# A minibinder against a Panacea domain protein

The binder covers a surface in two parts: a helical stretch where a tyrosine lies among charged and small polar side chains, and a largely hydrophobic patch of strand and loop. The target is a Panacea domain-containing protein from *Leuconostoc suionicum*, possibly a single domain of it. All structures and binding outcomes here come from computational prediction, not measurement.

Target: MTKIDTTSRNYNVMDIANFIVDSLNKKNTPISNLLLQKVLYYVYVDFLATKQIKLFNDPIEKWPYGPVIREVYYSFKSNGSSPILSTETVTIDESEKKETDIELFGMYFRSFDSKRFEDDANDLDLKEIREVSEKLAQDYNNSPFKLVDITHKEPMWKNHKIEIENRTWNLPYSDDELIKYFSGSTHRPWQKQ

Starting binder, 63 residues: MRLRFVFIEKNLVVDLVDEDDKLFLELAKIDDESNPKEFEIEKSNIKKQIKEIFKEEGFELIR

The two are predicted to dock like this:
């Protein structure tokens, strides 16, 4: 009865976001904050729907331009619409703090260290995250609004369009909706075509 | 050089900006970054200065 524990990854979402940014920068395909949110969404969905792995616990919210992870969005917002060229600080729990970590307002922050993260993470997870992010960056970096349009056609977003455009807060994607919709491989923009 | 700290539950963004040998603290609401408050601070005793600025501005410190 431990398969729930072995299928759960409790990655820090800022580590995942920074890893994607760093990986794509090393491939000379840096992406905007807008595209990063969609890449994170489809990375999450890939693990959830095709591997039965919940990659992180942070909610993915329904925003006017599609799925967004609030902490990631605001962490990279200073880049505007420009490609993200550097990583951002990682918010951590008090239980994870080290003496050298920055504390502000009872919250703790560290820098992103790509080597340390890659050494600590599951190798197969990192490989999959790279493959999904590289595919989406390759296909949509020059036309990120095409990927936004794809998210707008998904029923989880489309059925709530009026609420989203009226700025109803806390409209998360549910894992059950994502699993149900993305069980069909034709719905997966991060895979073949 | 710039470091950004995001506090979703407090509706707050804090930027620590190091320019021209000066250190600036910029405070803004997450949903309205158009009018940040900016404070020049010394590079010594940074934590104390930040806590004093937040006390004066009415932001609550958790710790």
């Amino acid at each position: 009865m431990t398969k729930i524990d072995t299928t759960s990854r409790n990655y820090n979402v800022m580590d995942i976001a920074n890893f994607i940014v760093d990986s794509l920068n090393k491939k000379n395909t840096p992406i905007s904050n807008l595209l990063l949110q969609k890449v994170l969404y489809y990375v999450y969905v890939d693990f959830l729907a095709t591997k039965q792995i919940k990659l992180f616990n942070d909610p993915i919210e329904k925003w006017p331009y599609g799925p967004v992870i609030r902490e990631v969005y605001y962490s990279f917002k200073s880049n505007g619409s420009s490609p993200i060229l550097s990583t951002e600080t990682v918010t951590i729990d008090e239980s994870e703090k080290k003496e050298t970590d920055i504390e502000l307002f009872g919250m703790y922050f560290r820098s992103f260290d790509s080597k340390r993260f890659e050494d600590d993470a599951n190798d197969l997870d990192l490989k999959e995250i790279r493959e999904v992010s590289e595919k989406l960056a390759q296909d949509y970096n020059n036309s990120p609004f095409k990927l936004v349009d794809i998210t707008h056609k998904e029923p989880m977003w489309k059925n709530h369009k009026i609420e989203i455009e009226n700025r109803t807060w806390n409209l998360p994607y549910s894992d059950d909706e994502l699993i149900k919709y993305f069980s069909g491989s034709t719905h997966r923009p991060w895979q073949k075509q | 050089m710039r470091l950004r700290f995001v506090f979703i539950e407090k509706n707050l963004v804090v930027d620590l900006v190091d320019e021209d040998d000066k250190l600036f603290l910029e405070l803004a609401k997450i949903d309205d970054e158009s009018n940040p408050k900016e404070f020049e601070i010394e590079k010594s005793n940074i934590k104390k200065q930040i806590k004093e600025i937040f006390k004066e501005e009415g932001f609550e410190l958790i710790r």

The binder's first strand runs between the target's helical Tyr74 and Ser75 and its Ile102, Leu104, Phe105, Met107 and Phe109. Each design is compared with the working design, the best so far.

## 1. Positions 6, 10 and 30

Together, V6T, K10W and I30V give a large predicted loss. No reliable complex emerges. In the starting binder, Val6 rests on target Tyr74 and Ser75, Ile30 also meets Tyr74, and Lys10 grazes Phe105. Adding a hydroxyl and trimming a side chain may weaken the nonpolar cover over Tyr74, though the tryptophan could also be responsible.

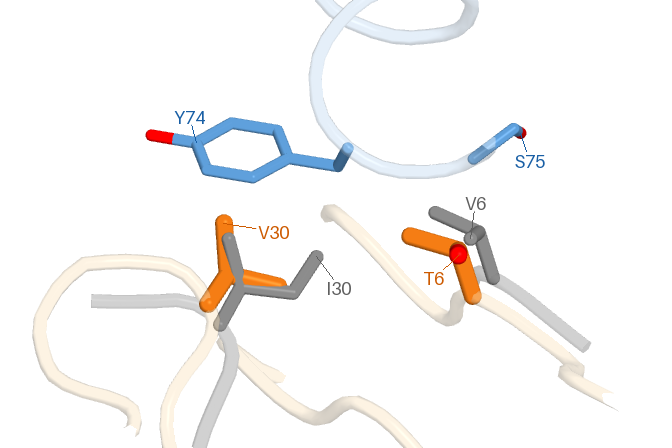
V6T and I30V near Tyr74 and Ser75, with old side chains gray, new ones orange and target residues blue. These views use one predicted model apiece and draw its polar contacts as dashes; some don't hold up in repeat predictions, and the text doesn't count them.

## 2. Position 29

K29P is predicted to be neutral. Neither lysine nor proline at this third-strand position makes lasting contact with the target, which probably explains the indifference. The working design keeps Lys29.

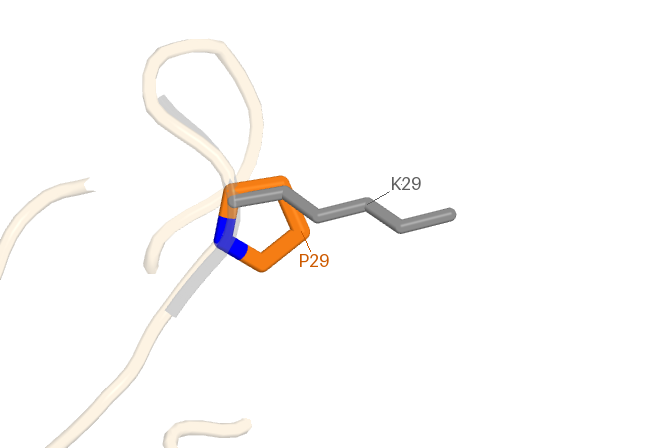
K29P, with no target residue close enough to draw.

## 3. Position 3

With L3P, the binder is less likely to bind, by the model. Leu3 only brushes target Thr89, yet the proline variant has no dependable placement. Proline lacks an amide hydrogen and may distort the first strand next to binder Arg4, whose backbone hydrogen-bonds to Thr89.

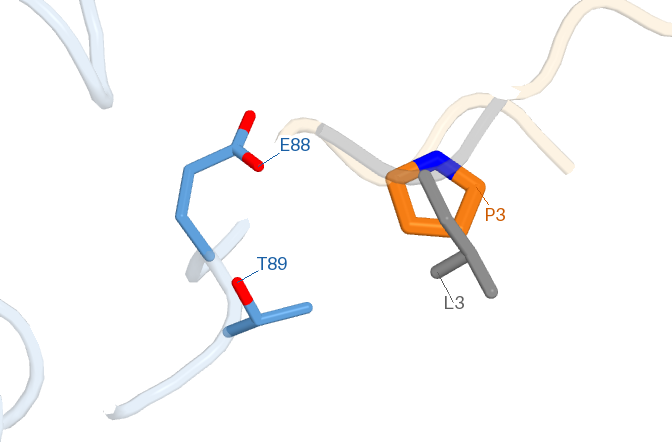
L3P beside target Glu88 and Thr89.

## 4. Position 30

I30L is predicted to be beneficial and enters the working design. Both isomers lie against target Tyr74 from a binder loop, so the contacts alone do not explain the gain. Leucine branches farther from the backbone and may fit the ring better in this setting.

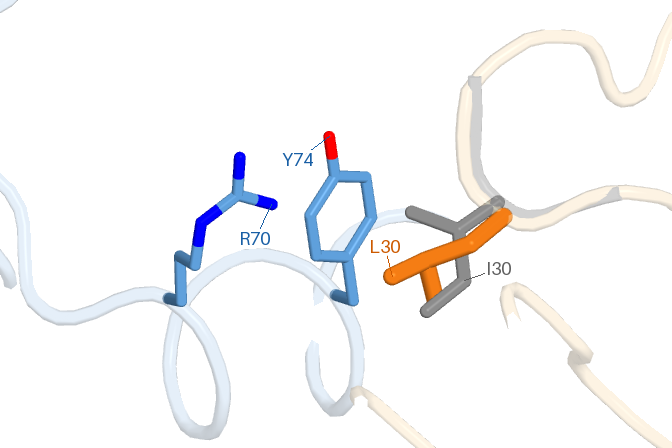
I30L with target Arg70 and Tyr74.

## 5. Positions 4, 10, 30 and 59

The combination of R4H, K10M, L30E and F59Y is far inferior by the score. The model cannot place it with confidence. Binder Arg4 hydrogen-bonds to the backbone of target Tyr74 and leans on Ser75, a reach that histidine may lack. Glu30 also puts charge where leucine covered Tyr74, while the other edits alter neighbors of target Phe105. Their effects cannot be separated.

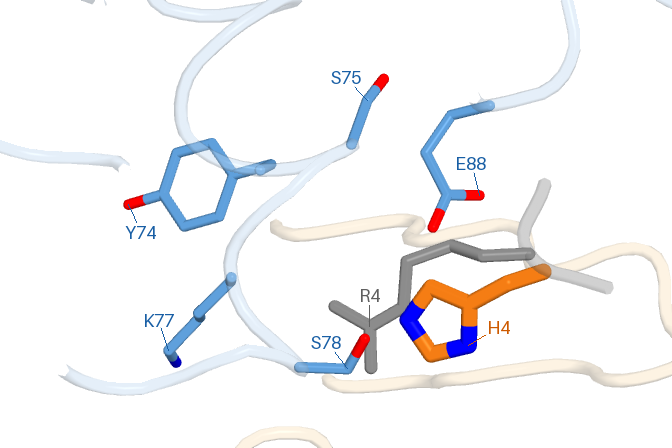
R4H near target Tyr74, Ser75, Lys77, Ser78 and Glu88.

## 6. Positions 3, 12, 59 and 61

L3E, L12Y, F59M and L61A are jointly predicted to be deleterious. Binder Glu3 and Met59 sit more closely on target Thr89 and Phe105, respectively. However, Tyr12 loses leucine's contact with Phe105, and Ala61 scarcely reaches that ring. The lost hydrophobic packing may outweigh the additions.

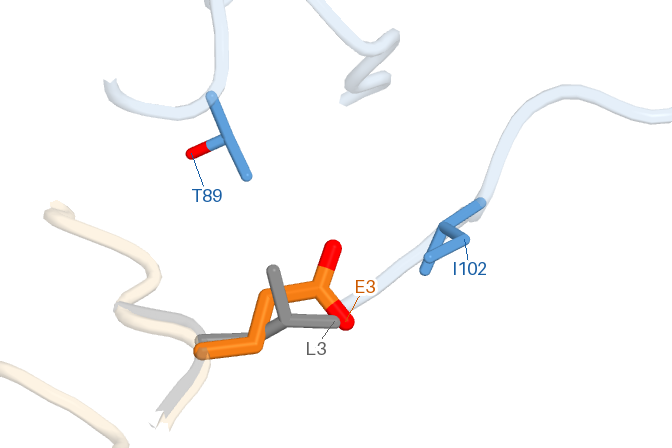
L3E with target Thr89 and Ile102.

## 7. Positions 4, 7, 30 and 63

R4Y, F7L, L30M and R63N bring a steep predicted loss. The binding arrangement becomes uncertain. Binder Phe7 spans target Leu104, Phe105, Met107 and Phe109, a broad patch that leucine may fill poorly. Replacing Arg4 and Leu30 also changes contacts with Tyr74, whereas Arg63 has no persistent target partner. No single cause is isolated.

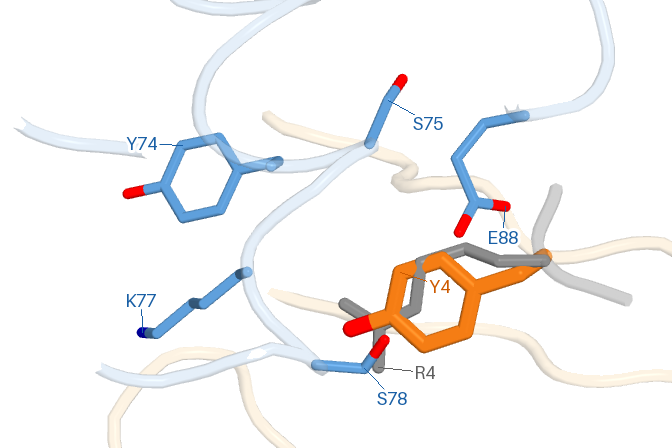
R4Y beside target Tyr74, Ser75, Lys77, Ser78 and Glu88.

## 8. Positions 6, 50 and 63

A design carrying V6T, I50V and R63Y is much less likely to bind, by the model. It yields no credible complex. Threonine again introduces polarity against target Tyr74 and Ser75, and valine shortens a helix side chain that meets target Leu104. The recurrence of V6T casts suspicion on it, without proof.

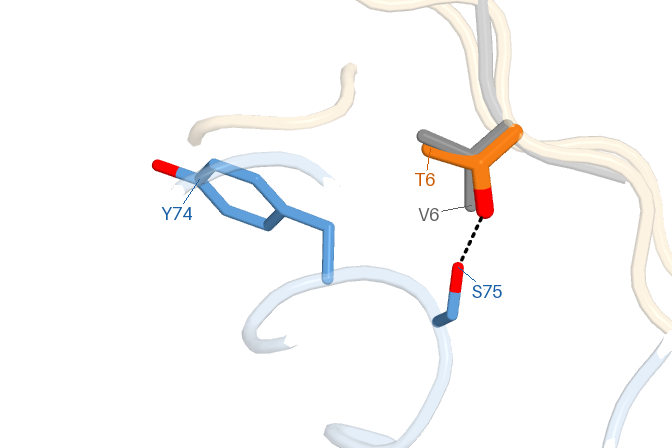
V6T next to target Tyr74 and Ser75.

## 9. Positions 8, 12 and 54

I8L, L12F and F54V produce a predicted gain, and all are carried forward. Binder Leu8 keeps isoleucine's contacts with target Arg70 and Glu71 and extends to Tyr74. Phe12 brings an aromatic ring to target Phe105, while the smaller Val54 retains Phe105 but gives up Leu104.

Elsewhere, binder Leu3 settles on Thr89, Lys47 meets Glu103, and Lys51 forms a salt bridge with Glu103. Redistributing bulk may let the surfaces fit more closely, but the credit belongs to the set.

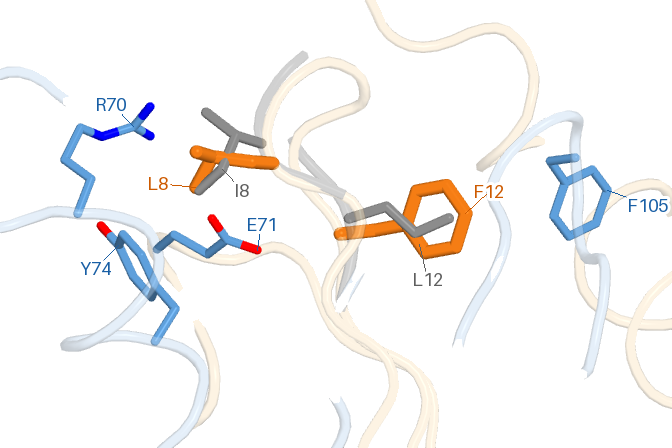
I8L and L12F with target Arg70, Glu71, Tyr74 and Phe105.

## 10. Position 6

V6Q alone is predicted to be strongly deleterious. Valine's snug contact with target Tyr74 and Ser75 gives way to a complex the model cannot resolve. Both polar replacements, glutamine and the similarly sized threonine, appear only in much poorer designs, suggesting that this site needs a compact, nonpolar side chain.

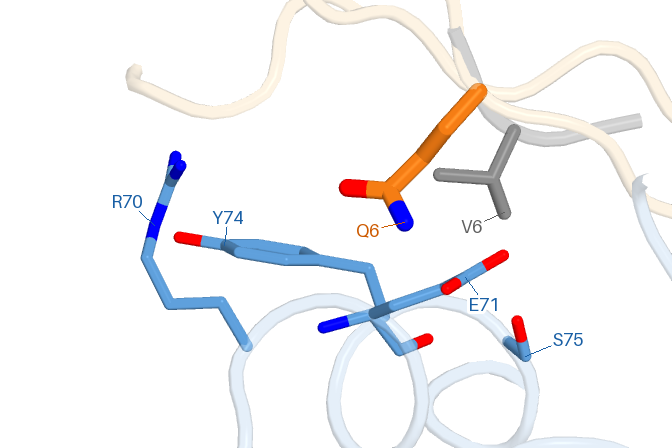
V6Q laid onto the earlier design's pose, near target Arg70, Glu71, Tyr74 and Ser75.

## 11. Positions 4, 10, 33 and 54

With R4I, K10W, E33A and V54Q, the predicted loss is large. No trustworthy pose remains. Isoleucine cannot supply binder Arg4's side-chain hydrogen bond, and alanine cannot keep Glu33's salt bridge to target Lys77. Near target Phe105, the edits add bulk at position 10 and polarity at 54. Any of these could contribute.

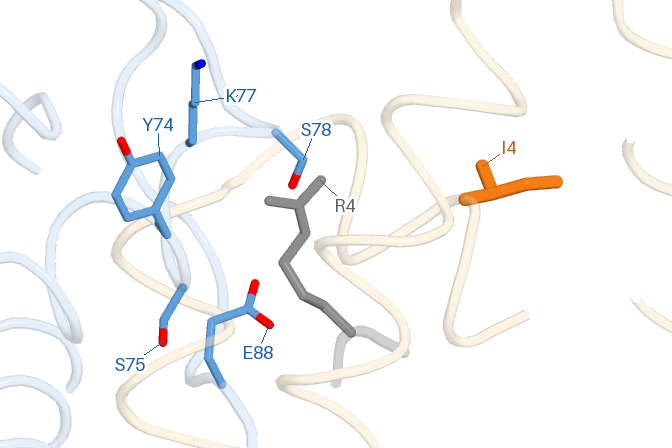
R4I laid onto the earlier design's pose, with target Tyr74, Ser75, Lys77, Ser78 and Glu88.

## 12. Position 30

L30Q is inferior by the score. Glutamine still lies on target Tyr74 and even adds a backbone hydrogen bond to Lys77. That bond apparently does not repay the exchange of a hydrocarbon for an amide against the ring, so Leu30 stays.

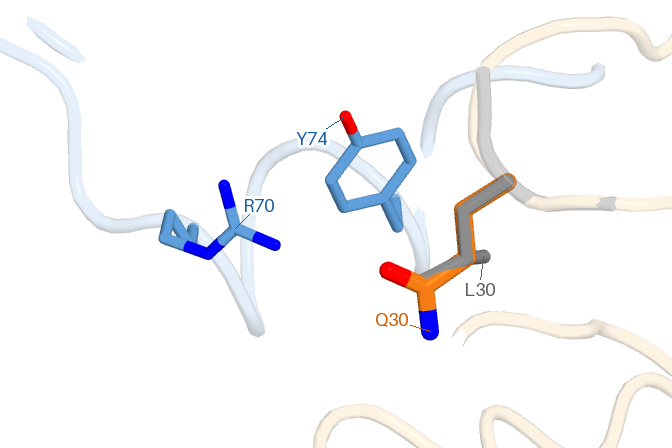
L30Q near target Arg70 and Tyr74.

## 13. Positions 5, 30, 33 and 62

F5W, L30I, E33D and I62L together are predicted to be beneficial and define the new working design. Binder Trp5 keeps phenylalanine's contacts with target Ile102, Leu104 and Phe109, and its larger ring reaches Thr89. Leu62 meets Phe105, where isoleucine had no stable contact. The shorter Asp33 preserves the salt bridge to Lys77, and the restored Ile30 still covers Tyr74.

Binder Leu3 and the Arg4 backbone now engage target Glu88, and Asp31 meets Tyr74, while Lys47 and Lys51 release Glu103. Broader packing plausibly drives the gain, though no edit is tested separately.

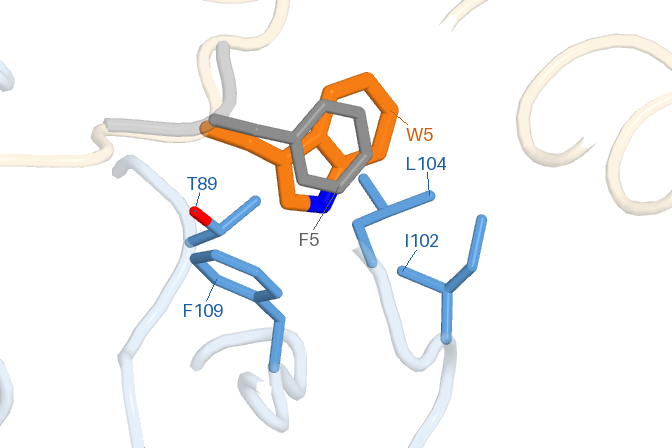
F5W among target Thr89, Ile102, Leu104 and Phe109.

## 14. Positions 10, 12 and 31

K10Q, F12N and D31L leave the binder far less likely to bind, by the model. Its position on the target becomes unclear. Binder Lys10 and Phe12 both rest on target Phe105, and a small polar asparagine probably replaces the ring poorly. Leucine also cannot reproduce Asp31's side-chain hydrogen bonding with target Tyr74. Either region could account for the result.

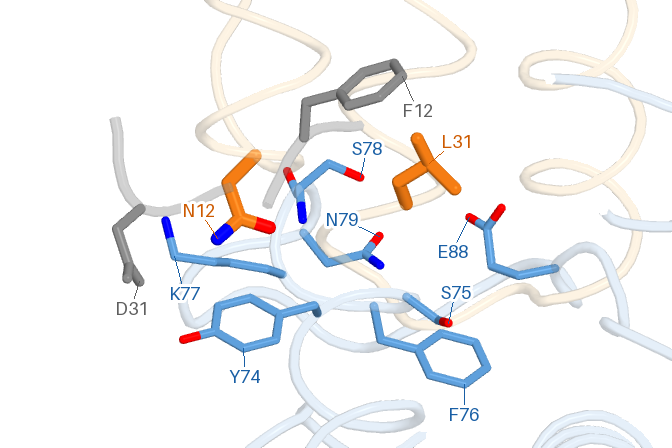
D31L and F12N laid onto the earlier design's pose, with target residues including Tyr74, Ser75 and Lys77.

## 15. Position 51

K51E is predicted to be neutral and is not adopted. Binder Lys51 lies on target Ile102, whereas glutamate meets Phe105 and sits near the like-charged Glu103. Binder Lys47 gains a salt bridge and hydrogen bond to Glu103, and Lys55 reaches Phe105, but Leu3 and Arg4 lose Glu88 and Lys10 loses Phe105. These changes appear to cancel.

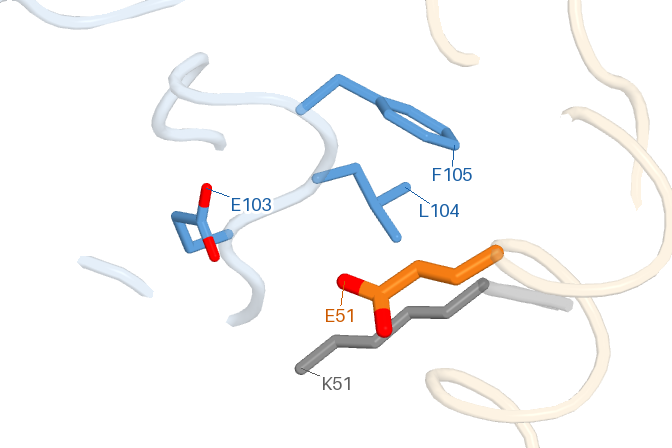
K51E, with the old binder laid onto the new pose, near target Glu103, Leu104 and Phe105.

## What the target favors

Design 13 is the best overall, far superior to the start by the score and with a confidently modelled interface. It differs from the start by F5W, I8L, L12F, E33D, F54V and I62L.

Final binder: MRLRWVFLEKNFVVDLVDEDDKLFLELAKIDDDSNPKEFEIEKSNIKKQIKEIVKEEGFELLR

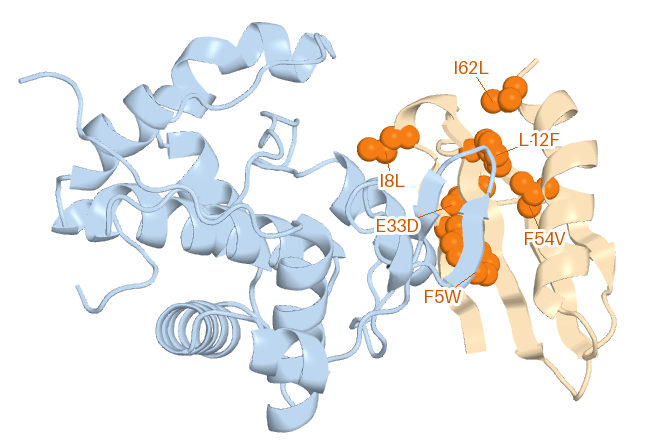
The final complex, with the target pale blue, the binder pale orange and side chains that differ from the start as orange spheres.

The predictions favor a first strand that serves both parts of the surface. On one face, binder Trp5 and Phe7 spread aromatic rings over the hydrophobic patch around target Leu104 and Phe109. On the other, compact Val6 meets Tyr74 and Ser75, and Arg4 reaches the Tyr74 backbone. Every replacement of Arg4 fares badly, though always alongside other edits.

Nonpolar support is favored around two target rings: binder Leu8 and a leucine or isoleucine at position 30 for Tyr74, and Phe12, Val54 and Leu62 for Phe105. Binder Ile50 covers Ile102 and Leu104. At the rim, the best design pairs Asp31 with target Tyr74 and Asp33 with Lys77, while positions 29 and 51 tolerate the edits tried.

The predictions argue most directly against proline at binder position 3 and glutamine at 6 or 30. With less certainty, they also discourage polar groups at position 12 and a smaller side chain in place of Phe7.